# Redesigning a minibinder against the acetolactate synthase small subunit

The target was the acetolactate synthase small subunit: MKKYIISILVQNNFGVLARVSNLFARRCYNIHSLTVSPTNDPTVSKITVVVMGDDQIAERVLKQVSKLEETIEVMQMEEDEALCKELVLVKILTPSSETCSQVSKIVEDFHAKMLRVATDYMTVELTDVPSKVESFVEELNQFQIKDMCCTGVTALESK

The starting binder was: GEDFDVEADYIKLLSVTDDEMTLAAFSRDENGNLRIVIYYARRNADGEWDVYDREEEIIPVVNQ

All structures and binding effects described here were computed rather than measured.

## V6Q and K12R

The binder's Val6 shared a backbone hydrogen bond with target Val117, while its Lys12 only grazed target Glu108. Introducing V6Q and K12R sharply lowered the predicted affinity. Arg12 remained peripheral, but Gln6 held no steady contact, and the binder's neighboring Glu7 lost its salt bridge to target Arg116. The loop may have needed the β-branched valine to stay extended.

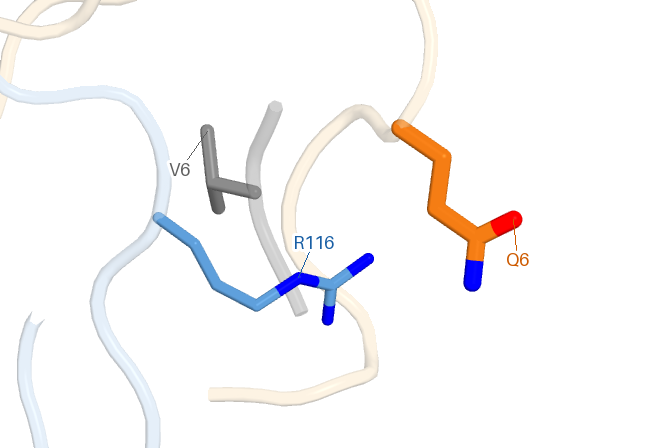
V6Q near target Arg116, with the old side chain gray, the new one orange and target residues blue. Each close-up shows one of several predicted models, with close polar atoms joined by dashes; the text follows the consensus of the predictions, so the two can differ.

## E7D, D9F and G47N

Binder Glu7 packed against target Arg116 and formed a salt bridge with it, whereas Asp9 and Gly47 made only glancing contacts. The predicted effect of E7D, D9F and G47N was strongly detrimental, leaving no reliable pose. The contacts did not reveal which replacement was responsible.

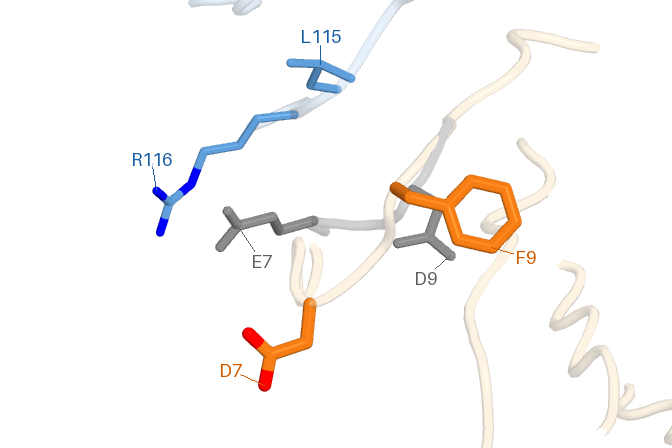
E7D and D9F with target Leu115 and Arg116.

## E7M and W49F

This variant replaced the same salt-bridging Glu7 along with binder Trp49, which rested on target Thr119. E7M and W49F favored binding in the model and were carried forward. Met7 still packed on target Arg116, and Phe49 added a backbone hydrogen bond to its contact with Thr119. Methionine can lie along an arginine's aliphatic stem, and the smaller ring may have let the backbone approach, though neither replacement was tested alone.

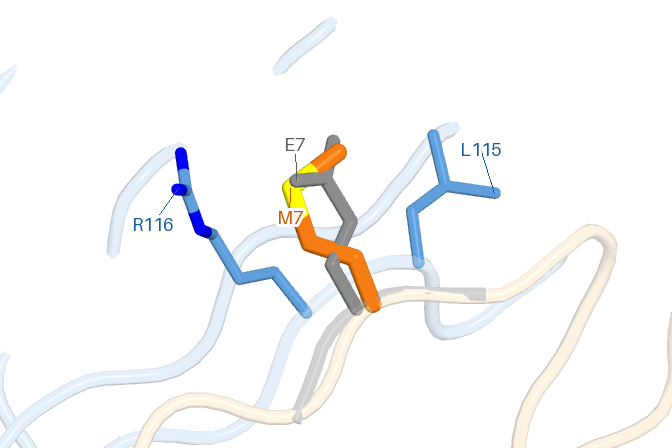
E7M with target Leu115 and Arg116.

## L13M, L23E and R43E

Binder Leu13 packed on Cys100 and Ser104 of the target's helix, Leu23 covered target Val117, and Arg43 brushed target Pro95 and Thr119. Introducing L13M, L23E and R43E greatly reduced the predicted affinity, and no convincing complex emerged. Putting a carboxylate against a valine was a plausible cause.

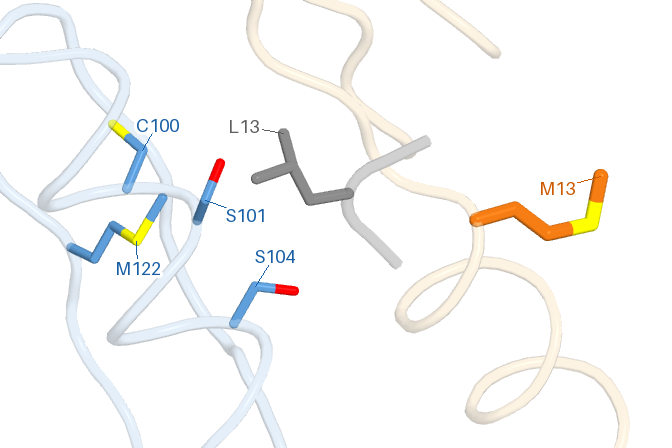
L13M with target Cys100, Ser101, Ser104 and Met122.

## V6I and M7D

Binder Val6 was paired with the backbone of target Val117, and Met7 lay against target Arg116. The computed effect of V6I and M7D was detrimental. Yet Ile6 kept the hydrogen bond, and Asp7 both packed on Arg116 and restored a salt bridge. Nonpolar coverage may have been worth more here than an ion pair.

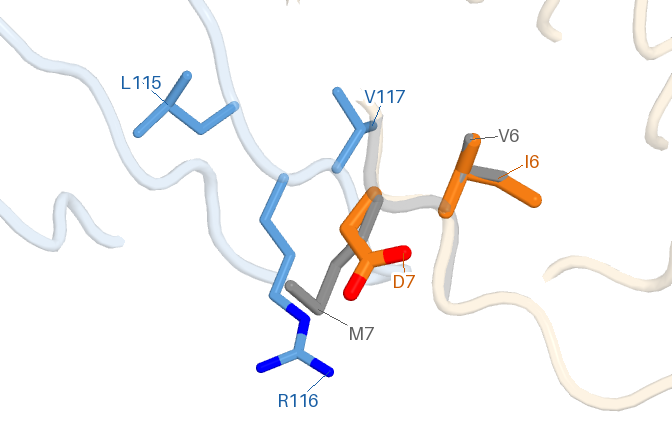
V6I and M7D with target Leu115, Arg116 and Val117.

## D18E and R43A

Binder Asp18 hydrogen-bonded to target Ser97, while Arg43 sat at the rim near target Thr119. D18E and R43A strongly disfavored binding in the model, which found no dependable pose. The longer acid may have overshot the serine, or Arg43 may have mattered more than its light contacts suggested.

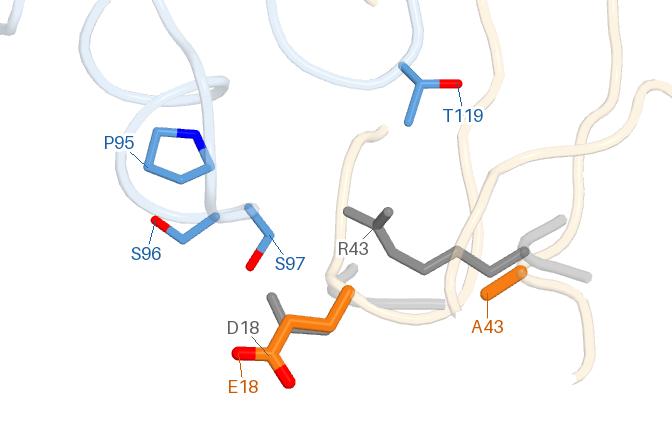
D18E and R43A with target Pro95, Ser96, Ser97 and Thr119.

## M7D and E48T

In the best design so far, Met7 packed on target Arg116 and Glu48 on target Thr119. Introducing M7D and E48T markedly lowered the predicted affinity. Asp7 touched Arg116 without a salt bridge, Thr48 made no stable contact, and binder Phe49 lost its hydrogen bond to Thr119. Two anchoring points thus seemed to loosen together.

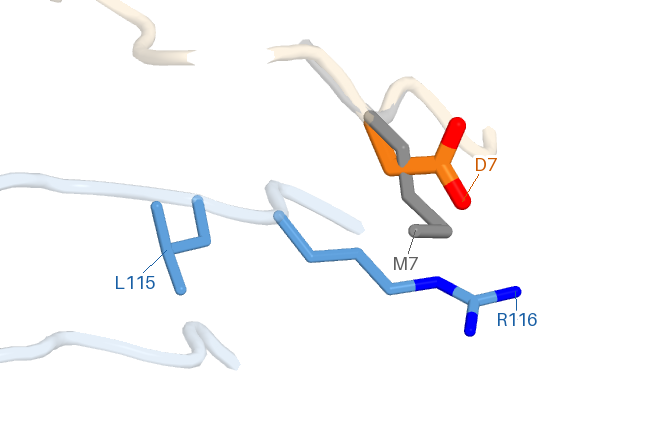
M7D with target Leu115 and Arg116.

## V6S and V16P

Binder Val6 bonded to the backbone of target Val117, and Val16 sat on target Ser97 and Cys100. The predicted effect of V6S and V16P was severely detrimental, with no trustworthy pose. Proline lacks an amide hydrogen and could have distorted the binder's first strand, while serine may have slackened the loop.

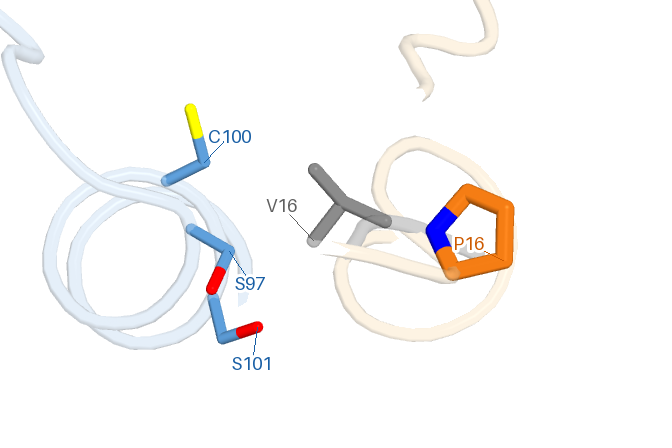
V16P with target Ser97, Cys100 and Ser101.

## K12Q and L13A

Binder Lys12 skimmed target Glu108, and Leu13 lay against target Cys100 and Ser104. K12Q and L13A heavily disfavored binding in the model, and the placement became uncertain. Alanine was probably too short to reach the helix, although the lost positive charge could also have contributed.

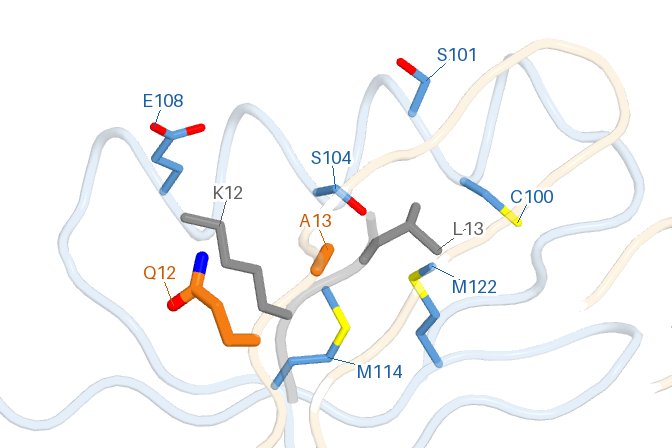
L13A and K12Q with target Cys100, Ser104, Glu108 and Met114.

## A8F and E48A

Binder Ala8 made a backbone hydrogen bond with target Leu115, and Glu48 leaned on target Thr119. Introducing A8F and E48A cut the predicted affinity steeply, leaving no credible pose. A bulky ring may have crowded the paired backbones, and alanine offered Thr119 little surface.

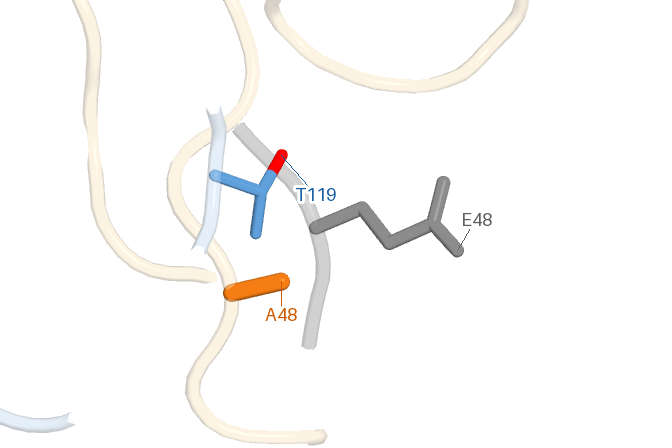
E48A with target Thr119.

## F4M and E48I

Binder Phe4 covered target Val117 and Ala118, while Glu48 contacted target Thr119. The computed effect of F4M and E48I was favorable, and both joined the best design so far. Met4 kept the same partners, and Ile48 only grazed Thr119, so the contacts did not explain the gain. Flexible methionine may simply have fitted better.

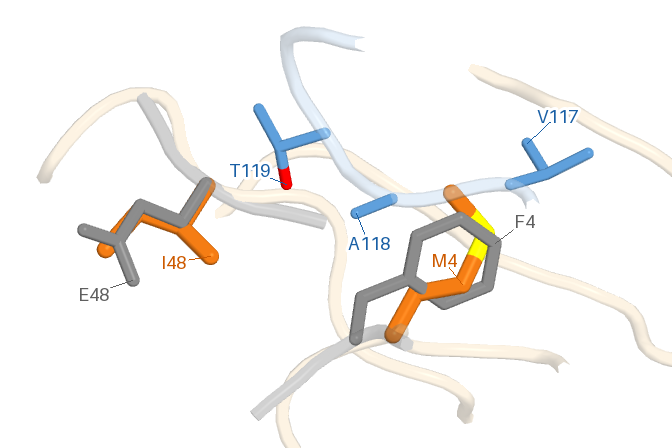
F4M and E48I with target Val117, Ala118 and Thr119.

## M7L and L23N

Binder Met7 packed on target Arg116, and Leu23 on target Val117. M7L and L23N strongly disfavored binding in the model, and no reliable pose remained. As with the earlier glutamate, a polar group at position 23 was probably a poor partner for valine, though neither was tested in isolation.

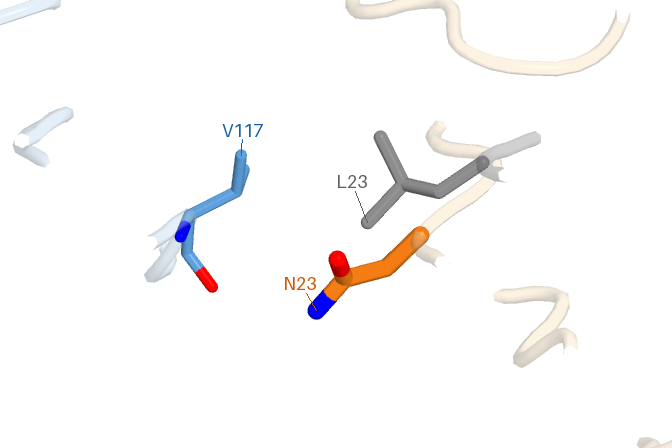
L23N with target Val117.

## M7Y and F49Y

Binder Met7 rested on target Arg116, while Phe49 packed and hydrogen-bonded with target Thr119. Introducing M7Y and F49Y lowered the predicted affinity. Tyr7 reached target Leu115 as well as Arg116, but Tyr49 left Thr119 and barely reached target Ser97. Binder Asp3 and Met4 engaged Thr119 instead, apparently without making up the loss.

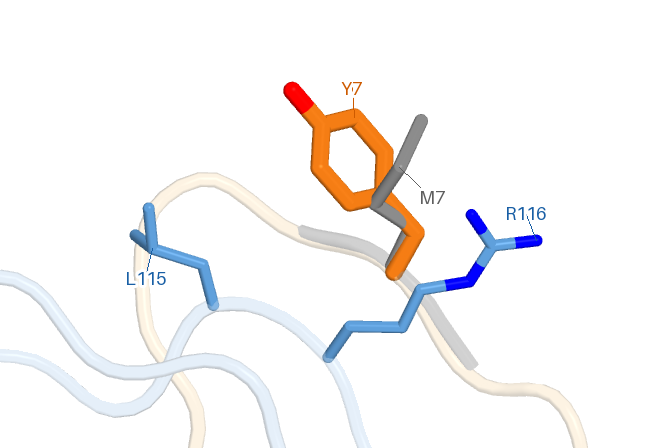
M7Y with target Leu115 and Arg116.

## D5E, A8S and L13M

Binder Asp5 formed a salt bridge with target Arg116, Ala8 paired with target Leu115, and Leu13 contacted target Cys100 and Ser104. The predicted effect of D5E, A8S and L13M was strongly detrimental. Glu5 and Ser8 preserved their predecessors' bonds, while Met13 kept Cys100 but traded Ser104 for target Met122. That altered fit was a possible cause, though a modest change for so large a loss.

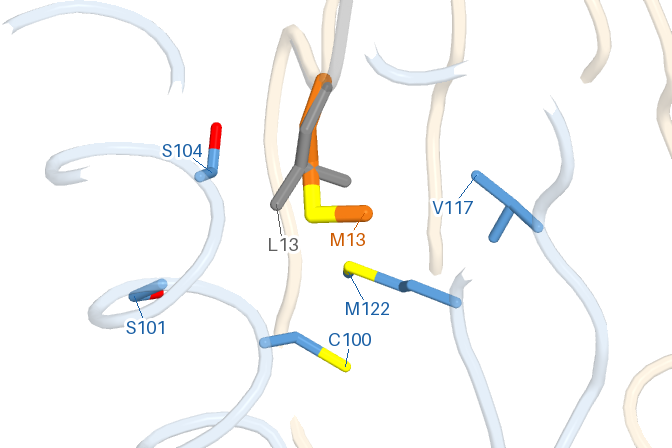
L13M with target Cys100, Ser104, Val117 and Met122.

## I11A, L13M and F49Y

Binder Ile11 hydrogen-bonded to the backbone of target Met114 and packed along Met114 through Val117. Leu13 held the target's helix and Phe49 its Thr119. I11A, L13M and F49Y greatly disfavored binding in the model. The binder shifted, putting Ala11 on target Leu17 and Val36, Met13 on Ser21, and Tyr49 on Asn22 and Ala25. Truncating the central isoleucine probably helped dislodge it.

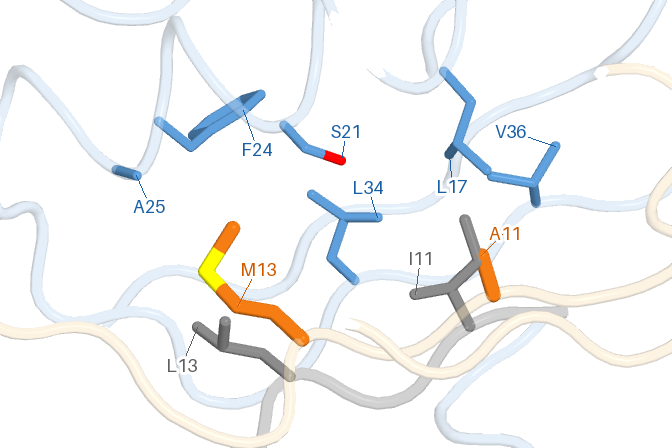
I11A and L13M with target Leu17, Ser21, Phe24 and Val36.

## E2D, Y10R and N31D

Binder Tyr10 packed on target Lys113, whereas Glu2 and Asn31 had no lasting target contact. Introducing E2D, Y10R and N31D raised the predicted affinity, and all three were kept. Arg10 only brushed target Met114, and neither aspartate engaged the target, so the contacts offered no explanation.

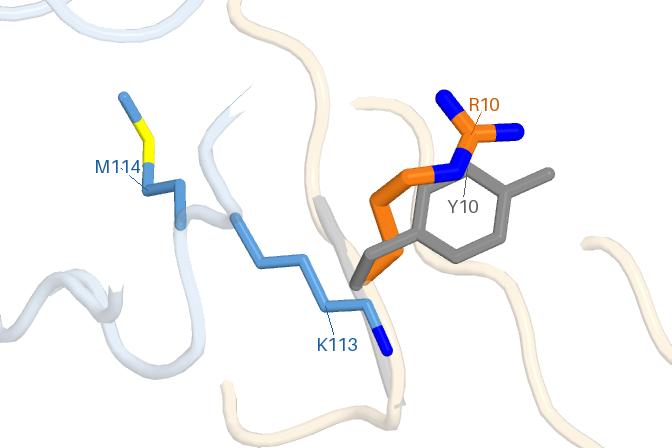
Y10R with target Lys113 and Met114.

## L13I and V16R

Binder Leu13 and Val16 together covered Ser97, Cys100 and Ser104 on the target's helix. The computed effect of L13I and V16R was highly detrimental. The binder docked elsewhere, with Ile13 on target Thr71 and Ile72, and Arg16 bonding to the backbone of target Ser66, Leu68 and Glu69. A long, charged side chain probably fitted poorly against the original helix.

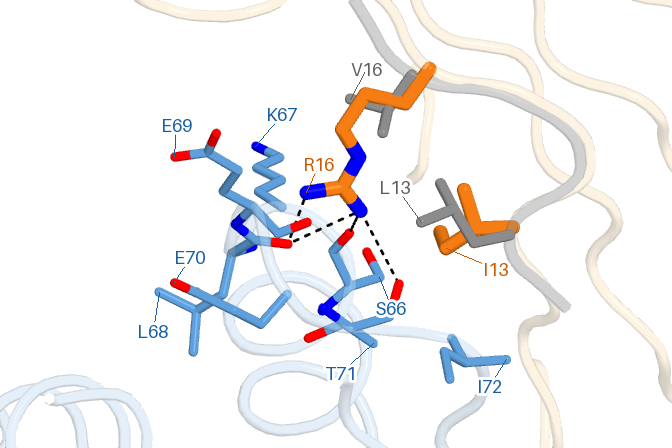
V16R and L13I with target Ser66, Leu68, Glu69, Thr71 and Ile72.

## M7I, A8S and I11F

Binder Met7, Ala8 and Ile11 lined the target strand from Met114 to Val117. M7I, A8S and I11F strongly disfavored binding in the model, giving no dependable pose. Ser8 had earlier kept its backbone bond, so crowding by Phe11 or branching at Ile7 seemed the likelier disruption.

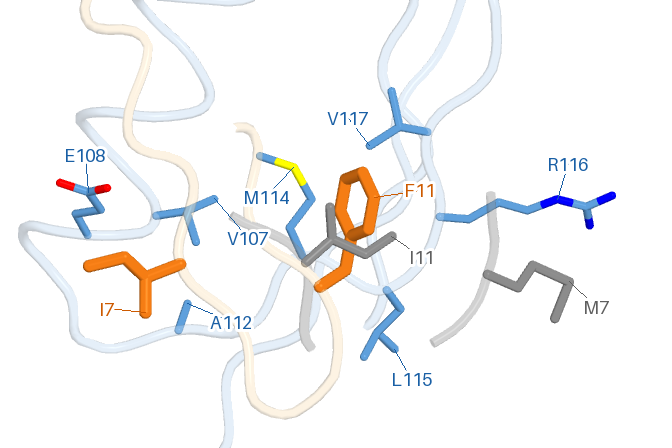
I11F and M7I with target Met114, Leu115, Arg116 and Val117.

## R10L and V16F

Binder Arg10 lightly touched target Met114, and Val16 packed on target Ser97 and Cys100. Introducing R10L and V16F lowered the predicted affinity. Leu10 packed on target Lys113 and Phe16 added target Ser101, but binder Leu13 moved off Cys100 and Ser104 toward Met114 and Val117. The larger ring may have levered it from the helix.

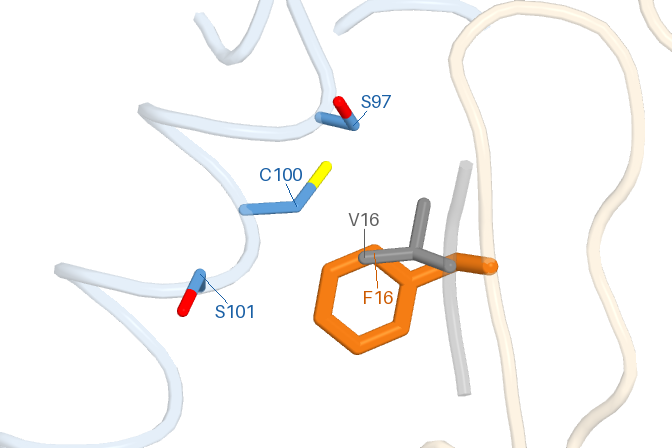
V16F with target Ser97, Cys100 and Ser101.

## The final design and what the target wants

The best design overall carried E2D, F4M, E7M, Y10R, N31D, E48I and W49F: GDDMDVMADRIKLLSVTDDEMTLAAFSRDEDGNLRIVIYYARRNADGIFDVYDREEEIIPVVNQ

Its interface was confidently modelled, and it was predicted to bind far better than the starting design.

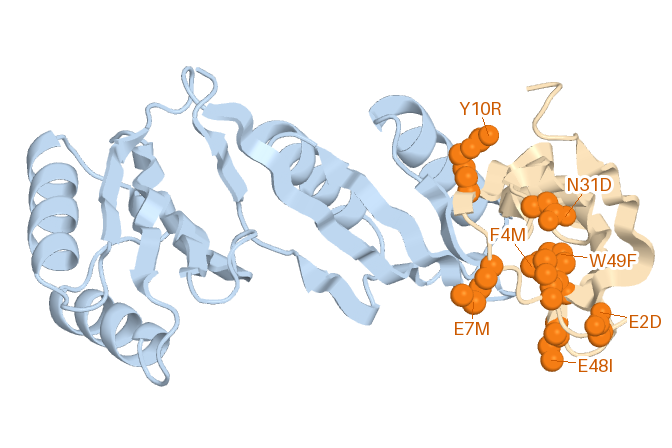
The final complex, with the target pale blue, the binder pale orange and side chains that differ from the start as orange spheres.

The predictions favored a binder that followed the target's Met114 to Val117 strand, with backbone hydrogen bonds from Val6, a small Ala8 and Ile11. Binder Met4, Ile11 and Leu23 provided nonpolar cover for target Val117, while target Arg116 was best served by a salt bridge from Asp5 and packing from Met7. On the target's helix, the preferred partners were the medium-sized aliphatic Leu13 and Val16, with Asp18 bonding to Ser97. Binder Phe49 held target Thr119.

Because replacements always came in groups, preferences at single positions remained inferences. The predictions argued against polar residues at binder positions 6 and 23, aspartate at 7, tyrosine at 49, bulk at 8, and changing the size or shape of 11, 13 and 16. Extra contacts or salt bridges alone were no guide to better predicted binding.